The target is Transposase IS200-family protein from Haliscomenobacter, possibly one domain of it.

Target sequence: MAHSKVRIWVHVVFCTKYRKKWINPEIKARLYELLCKELWKKRCGVEVINGMPDHVHLLLQLDSTKCIADLIKQCRGGSAHTINEEKWFDHEFKWSVGYGAFSVSQSLVGKVRNYILNQERHHEKIKFKEEYKRLLELHGLEPEKD

Starting binder, a minibinder of 86 residues: DEELRRDIAEARELFAELIGQLEAAPPTAKNRHNLAVLREFRRLFEQLAARGSEDAFKPLGYLKLYRSTGDATPVERAIAEIKRAQ

Every structure and outcome below was computed, and none has been tested at the bench.

### Position 27

The edit was Pro27 to Asp, in a binder loop. The proline had no steady contact with the target.

With Pro27 to Asp made in this binder, predicted binding to the target stayed put, and the parent was kept. Asp27 also lacked a steady target contact. A new charge that meets nothing on the target would be expected to matter little.

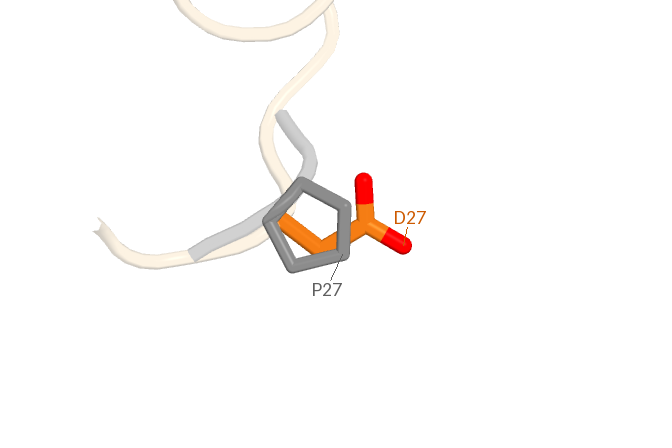
Pro27 to Asp in close-up, with the old side chain gray, the new one orange and target residues blue, though none is close enough to be drawn. In every panel, a dashed line is a polar contact in that particular model; some don't hold up in repeat predictions, and the text doesn't count them.

### Positions 67, 68 and 81

This mutant combined Arg67 to Lys, Ser68 to Trp and Glu81 to Asp. Arg67, on helix 3, formed a salt bridge with target Glu47 and hydrogen-bonded to its backbone. Ser68 hydrogen-bonded to the backbone of target Ile49 and packed against that residue. Glu81, on helix 4, formed a salt bridge with target Lys37.

For the triple variant, the interface with the target was predicted to bind far worse, so the parent stood. Trp68 spread over target Val46, Glu47, Val48 and Ile49, but Lys67 found no steady partner, Asp81 only grazed Lys37, and the neighboring Lys64 lost Glu47. Lost charge pairing probably outweighed the added aromatic contact, though the edits cannot be separated.

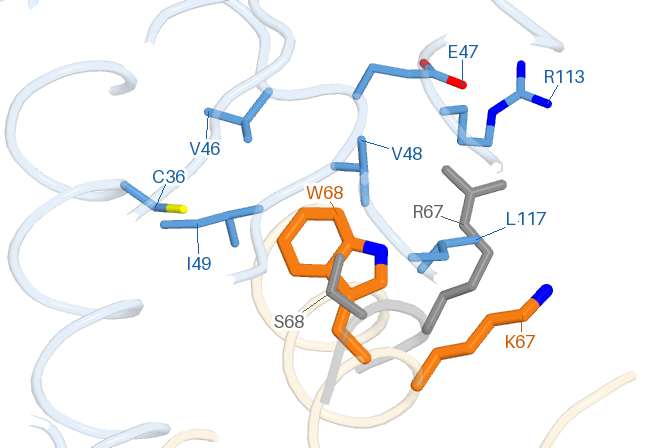
Ser68 to Trp and Arg67 to Lys, with target Cys36, Val46, Glu47, Val48, Ile49, Arg113 and Leu117.

### Positions 65, 67 and 77

Here the edits were Leu65 to Glu, Arg67 to Ile and Arg77 to Pro. Leu65, on helix 3, packed against target Tyr32 and Glu33. Arg67 held Glu47 as before, and Arg77, on helix 4, formed a salt bridge with Glu33.

The binder with these three edits was predicted to bind the target far less avidly than the running best, and it was set aside. The model gave no trustworthy placement, so new contacts cannot be read. Two basic partners for target acids were removed and an acid was added, which plausibly hurt; the individual shares are unknown.

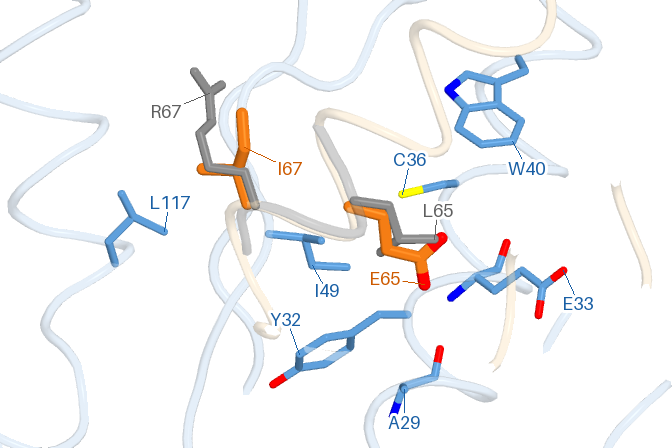
Leu65 to Glu and Arg67 to Ile, laid onto the earlier design's pose, with target Ala29, Tyr32, Glu33, Cys36, Trp40, Ile49 and Leu117.

### Position 6

The edit was Arg6 to Glu, on helix 1. The arginine lay near target Arg7, a pairing of like charges.

Once the Arg6 to Glu variant was considered, binding of the binder to the target was expected to stay level with the running best. The parent did not change. Glu6 removed the like-charge approach but made no steady contact of its own, so there was probably little to gain.

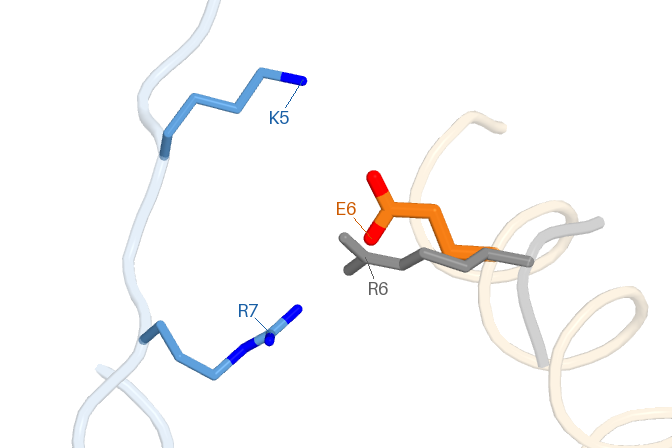
Arg6 to Glu, with target Lys5 and Arg7.

### Position 59

The edit was Pro59 to Thr, on helix 3. The proline had no steady target contact.

In the model, Pro59 to Thr rendered the binder stickier toward the target, a plain gain, and this mutant became the new parent. Thr59 itself still touched nothing steadily. Nearby Phe57, however, now packed against target Trp40 and Arg43. Any benefit was therefore probably indirect, and the contacts do not show how the edit produced it.

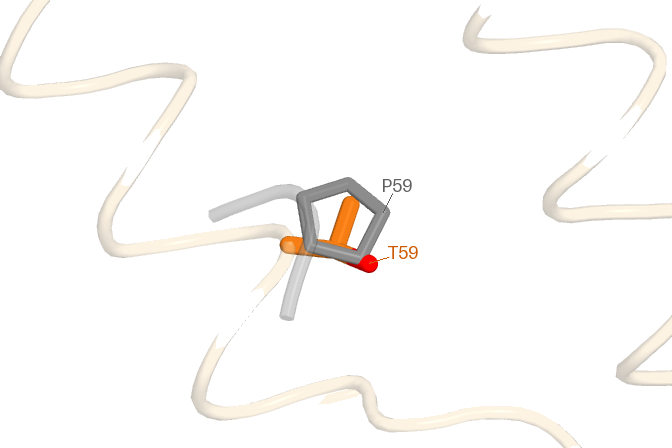
Pro59 to Thr, with no target residue close enough to be drawn.

### Positions 30, 69 and 73

Three edits came together: Lys30 to Arg on helix 2, Thr69 to Ile on helix 3 and Thr73 to Ser on helix 4. In the parent, Thr69 made only slight contact with target Tyr32, while Lys30 and Thr73 had no steady target contact.

With all three edits made, predicted binding to the target went up plainly, and the mutant was carried forward as the parent. Ile69 packed against target Ala29 and Tyr32. Ser73 brushed Ala29, and Arg30 remained without a contact. Elsewhere, Tyr62 gained packing and a hydrogen bond with Glu33, and Pro74 gained packing on Ala29. The larger apolar side chain at 69 is a plausible contributor, but this mutant does not isolate it.

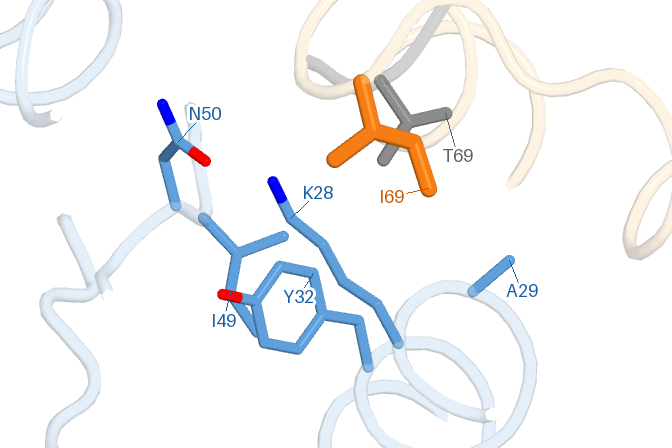
Thr69 to Ile, with target Lys28, Ala29, Tyr32, Ile49 and Asn50.

### Position 69, leucine

The edit was Ile69 to Leu. The isoleucine packed against target Ala29 and Tyr32.

For the Ile69 to Leu variant, the interface with the target was predicted to bind no differently, and the parent stayed. Leu69 kept both contacts and added Lys28, while Asp71 lost its packing on Ala29. The two side chains are similar in size and both apolar, which probably explains the tie.

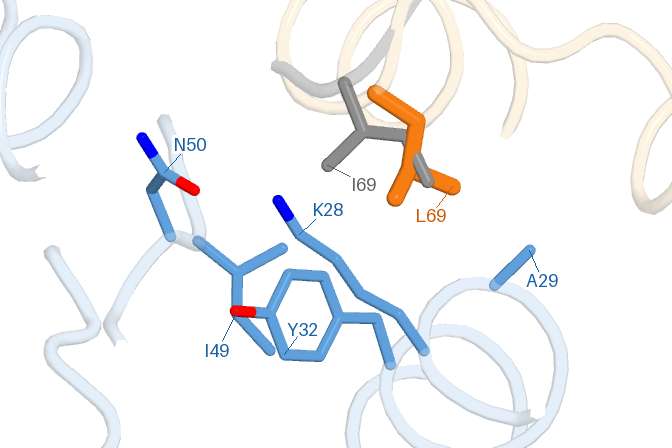
Ile69 to Leu, with target Lys28, Ala29, Tyr32, Ile49 and Asn50.

### Positions 58, 62 and 67

This mutant carried Lys58 to Arg, Tyr62 to Lys and Arg67 to Gly, all on helix 3. Lys58 packed against target Trp40. Tyr62 packed against Trp40 and Glu33 and hydrogen-bonded to Glu33. Arg67 paired with Glu47.

The binder with these edits was predicted to bind the target far less avidly than the running best, so the parent remained. No reliable pose emerged from which to read new contacts. Losing the aromatic ring at 62 and the charge at 67 could both have contributed, but the edits were not tried apart here.

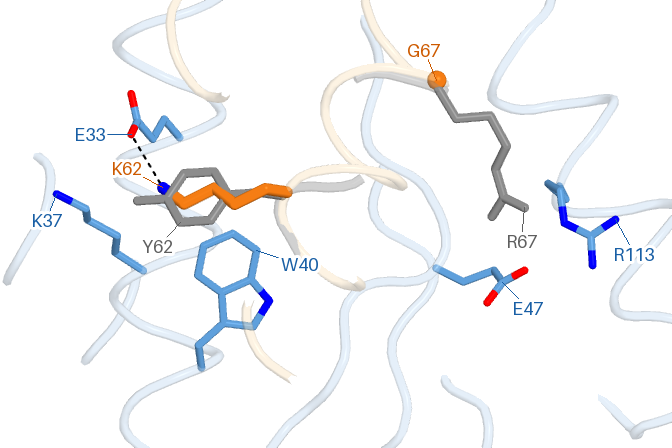
Tyr62 to Lys and Arg67 to Gly, with target Glu33, Lys37, Trp40, Glu47 and Arg113.

### Position 68, methionine

The edit was Ser68 to Met. The serine hydrogen-bonded to the backbone of target Ile49 and packed against it.

Once the Ser68 to Met variant was considered, binding of the binder to the target was expected to decrease greatly relative to the running best. The parent was retained. Met68 packed against target Val48, Ile49, Asn50 and Leu117, but the serine's hydrogen bond was gone, and neighboring Arg67 lost both its salt bridge and its hydrogen bond with Glu47. The bulkier, nonpolar side chain probably cost more in polar contacts than it gained in packing.

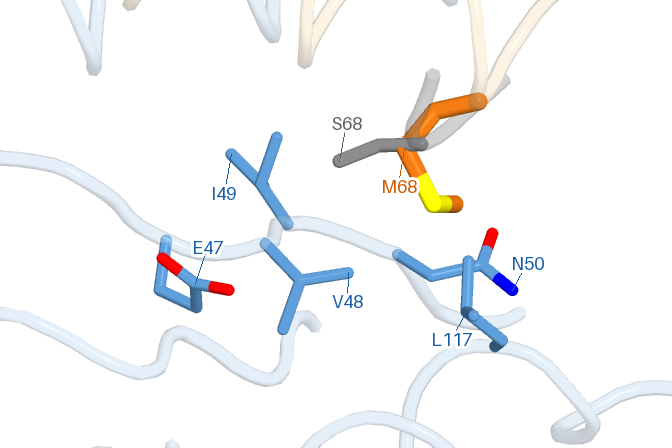
Ser68 to Met, with target Glu47, Val48, Ile49, Asn50 and Leu117.

### Positions 61, 69 and 74

The edits were Gly61 to Ile, Ile69 to Thr and Pro74 to Asn. Gly61, on helix 3, only brushed target Trp40. Ile69 packed on Ala29 and Tyr32, and Pro74, on helix 4, on Ala29 and Glu33.

In the model, this combination rendered the binder far less sticky toward the target, and it was not adopted. Ile61 packed against Trp40, Thr69 kept only Tyr32, and Asn74 hydrogen-bonded to the backbone of Ala29 but lost Glu33. Phe57 also lost Arg43, Cys44 and Gly45. Added bulk at 61 may have disturbed that packing, but the cause cannot be assigned to one edit.

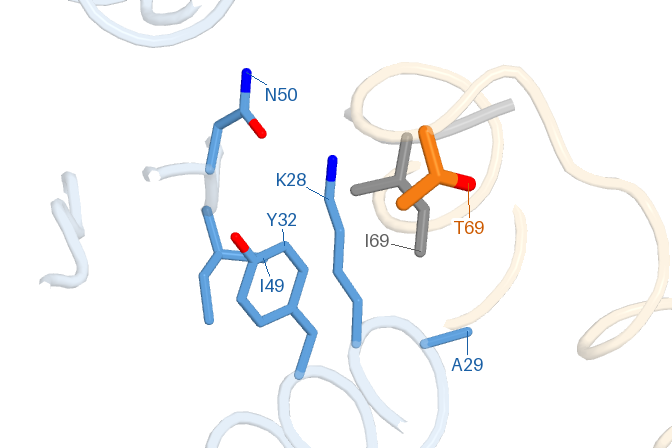
Ile69 to Thr, with target Lys28, Ala29, Tyr32, Ile49 and Asn50.

### Position 64

The edit was Lys64 to Tyr, on helix 3. The lysine packed against target Glu47 and formed a salt bridge with it.

With Lys64 to Tyr made, predicted binding to the target went down plainly, leaving the parent in place. Tyr64 still packed against Glu47 but could not supply the positive charge. Arg67 also lost its hydrogen bond to the Glu47 backbone. The missing salt bridge is the likeliest reason.

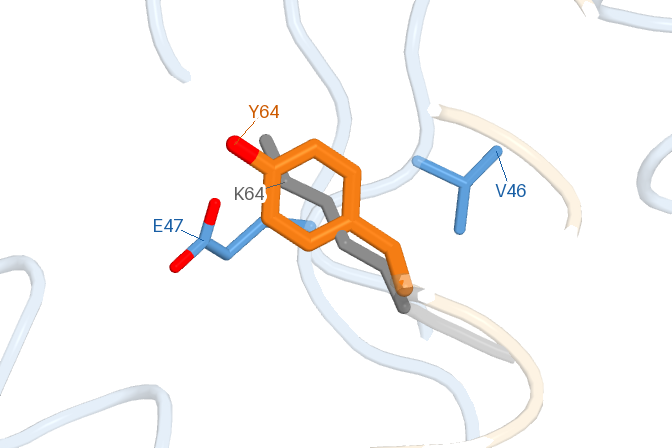
Lys64 to Tyr, with target Val46 and Glu47.

### Positions 64, 65 and 67

This mutant combined Lys64 to Arg, Leu65 to Arg and Arg67 to Asp. Lys64 and Arg67 both paired with target Glu47, while Leu65 packed against Glu33.

For this triple variant, the interface with the target was predicted to bind far worse, and the parent was kept. Its pose was too uncertain to yield contacts. Asp67 would place an acid where a base had met Glu47, a likely penalty, although the other edits may have contributed.

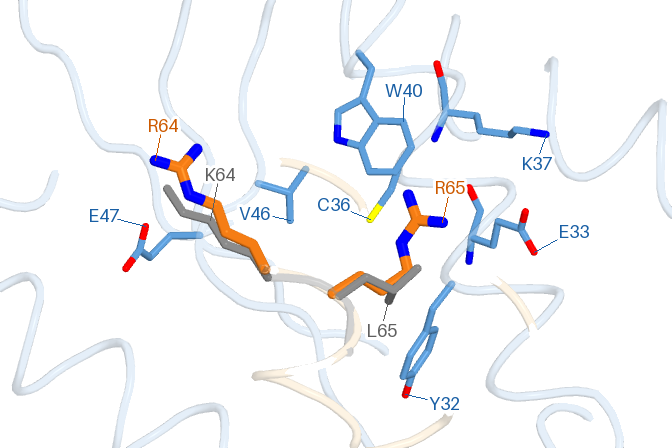
Leu65 to Arg and Lys64 to Arg, laid onto the earlier design's pose, with target Tyr32, Glu33, Cys36, Lys37, Trp40, Val46 and Glu47.

### Position 69, glycine

The edit was Ile69 to Gly, removing the side chain that packed against target Ala29 and Tyr32.

The binder with Ile69 to Gly was predicted to bind the target less avidly than the running best, a plain loss, so the parent stood. Gly69 had no steady target contact, and Tyr62 lost its hydrogen bond to Glu33. Loss of apolar packing is the simplest explanation.

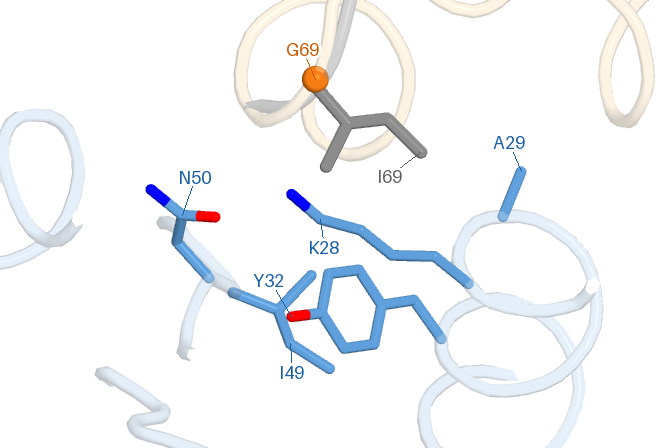
Ile69 to Gly, with target Lys28, Ala29, Tyr32, Ile49 and Asn50.

### Position 74

The edit was Pro74 to Leu, on helix 4. The proline packed against target Ala29 and Glu33.

Once the Pro74 to Leu variant was considered, binding of the binder to the target was expected to decrease greatly relative to the running best. It was not carried forward. Leu74 kept both contacts, yet Phe57 lost Arg43 and Cys44, and Lys58 lost Trp40. Contacts at 74 itself do not explain the result.

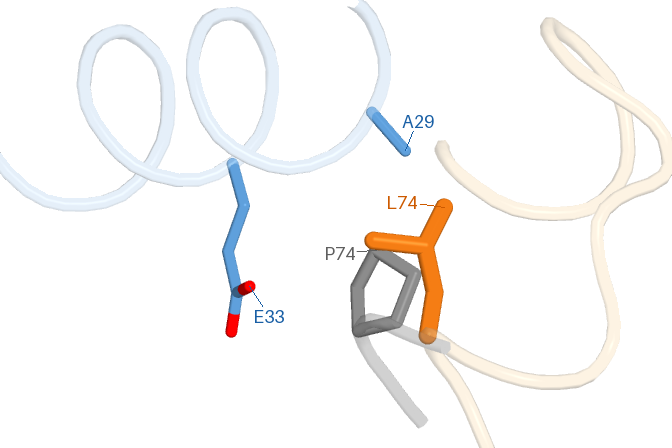
Pro74 to Leu, with target Ala29 and Glu33.

### Position 61

The edit was Gly61 to Phe. The glycine made only slight contact with target Trp40.

In the model, Gly61 to Phe rendered the binder far less sticky toward the target, and the parent was unchanged. Phe61 packed against Cys36 and Lys37, but Tyr62 lost Trp40 and Phe57 lost Cys44. The large ring probably displaced better packing nearby.

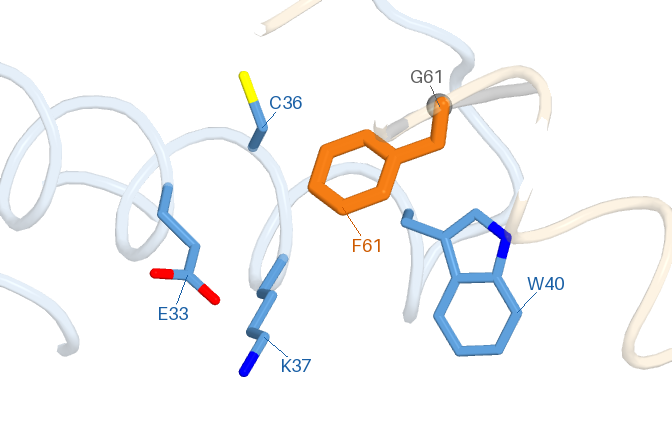
Gly61 to Phe, with target Glu33, Cys36, Lys37 and Trp40.

### Positions 57, 61 and 77

The edits were Phe57 to Gln, Gly61 to Phe and Arg77 to Thr. Phe57 packed against target Trp40, Arg43, Cys44 and Gly45. Gly61 brushed Trp40, and Arg77 formed a salt bridge with Glu33.

With these edits made, predicted binding to the target went down sharply, and the parent remained. Phe61 packed against Cys36, Lys37 and Trp40, but Gln57 barely reached Trp40, Thr77 had no steady contact, and Tyr62 lost Glu33 and Trp40. Lost aromatic packing and lost charge both plausibly mattered, in unknown proportion.

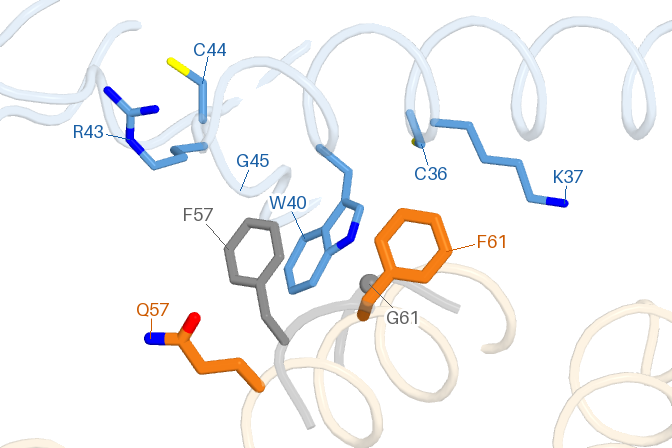
Phe57 to Gln and Gly61 to Phe, with target Cys36, Lys37, Trp40, Arg43, Cys44 and Gly45.

### Position 62

The edit was Tyr62 to Arg. The tyrosine packed against target Glu33 and Trp40 and hydrogen-bonded to Glu33.

For the Tyr62 to Arg variant, the interface with the target was predicted to bind worse, plainly so, and the parent was retained. Arg62 formed a salt bridge with Glu33 and still packed against Trp40, but it also sat near the like-charged Lys37, and Lys58 lost Trp40. That repulsion may have offset the new salt bridge.

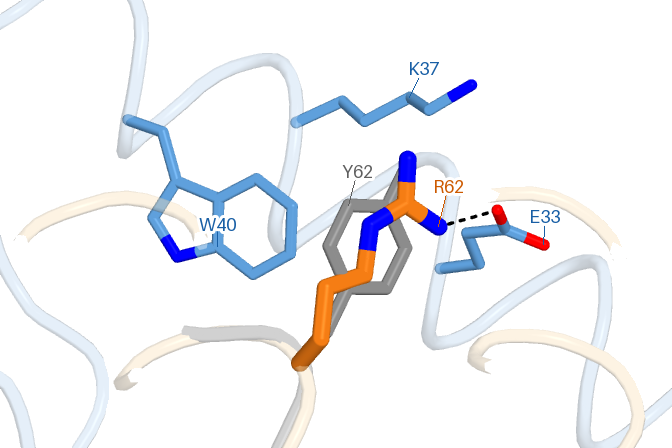
Tyr62 to Arg, with target Glu33, Lys37 and Trp40.

### Positions 61, 68 and 71

This mutant carried Gly61 to Met, Ser68 to Ala and Asp71 to Lys. Gly61 brushed target Trp40, Ser68 hydrogen-bonded to the Ile49 backbone and packed on Ile49, and Asp71, in a loop, packed against Ala29.

The binder with these edits was predicted to bind the target far less avidly than the running best, so the parent was kept. Met61 packed against Trp40, Gly45 and Val46. Ala68 still packed on Ile49 but could not form the side-chain hydrogen bond, and Lys71 merely skimmed Pro25 and Ala29. That lost bond is one plausible cost among three edits.

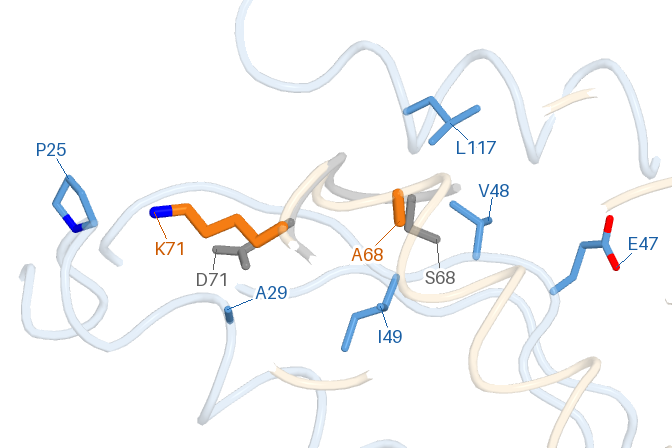
Ser68 to Ala and Asp71 to Lys, with target Pro25, Ala29, Glu47, Val48, Ile49 and Leu117.

### The best design and its lessons

The overall best carried Pro59 to Thr, Lys30 to Arg, Thr69 to Ile and Thr73 to Ser, with a large predicted gain over the start.

Final binder: DEELRRDIAEARELFAELIGQLEAAPPTARNRHNLAVLREFRRLFEQLAARGSEDAFKTLGYLKLYRSIGDASPVERAIAEIKRAQ

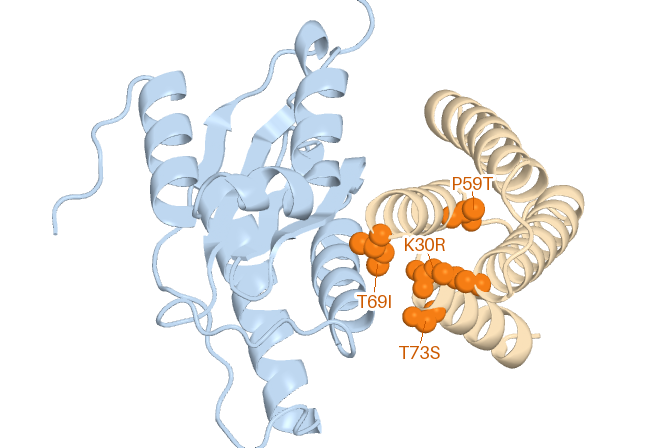
The whole final complex, with the target pale blue, the binder pale orange and the side chains that differ from the start as orange spheres.

The predictions favor a binder whose helix 3 carries most of the interface. Near target Glu47, they favor basic side chains: Lys64 outperformed tyrosine, and every mutant that replaced Arg67 fared far worse, though always alongside other edits. Position 68 favors a small polar residue. Serine can hydrogen-bond to the Ile49 backbone; methionine alone was costly, while tryptophan and alanine failed in combinations.

Position 69 favors a medium-sized apolar side chain against Ala29 and Tyr32: isoleucine and leucine tied, and glycine was worse. Tyr62 suits the space between Glu33 and Trp40 better than arginine did. Phe57 appears useful around Trp40 and the loop beside it, but it was replaced only in company. The same caution applies to apolar Leu65 and to the charged pairs Arg77 with Glu33 and Glu81 with Lys37.

Position 61 is best left as glycine: phenylalanine alone was far worse, and isoleucine and methionine did no better in combinations. Pro74 is also best kept, although its contacts do not explain why. Edits away from the target, at 6 and 27, changed little, yet Pro59 to Thr helped without touching it. The main thing to avoid is buying extra packing at the expense of the polar and charged contacts around Glu47 and Ile49, or of the aromatic packing around Trp40.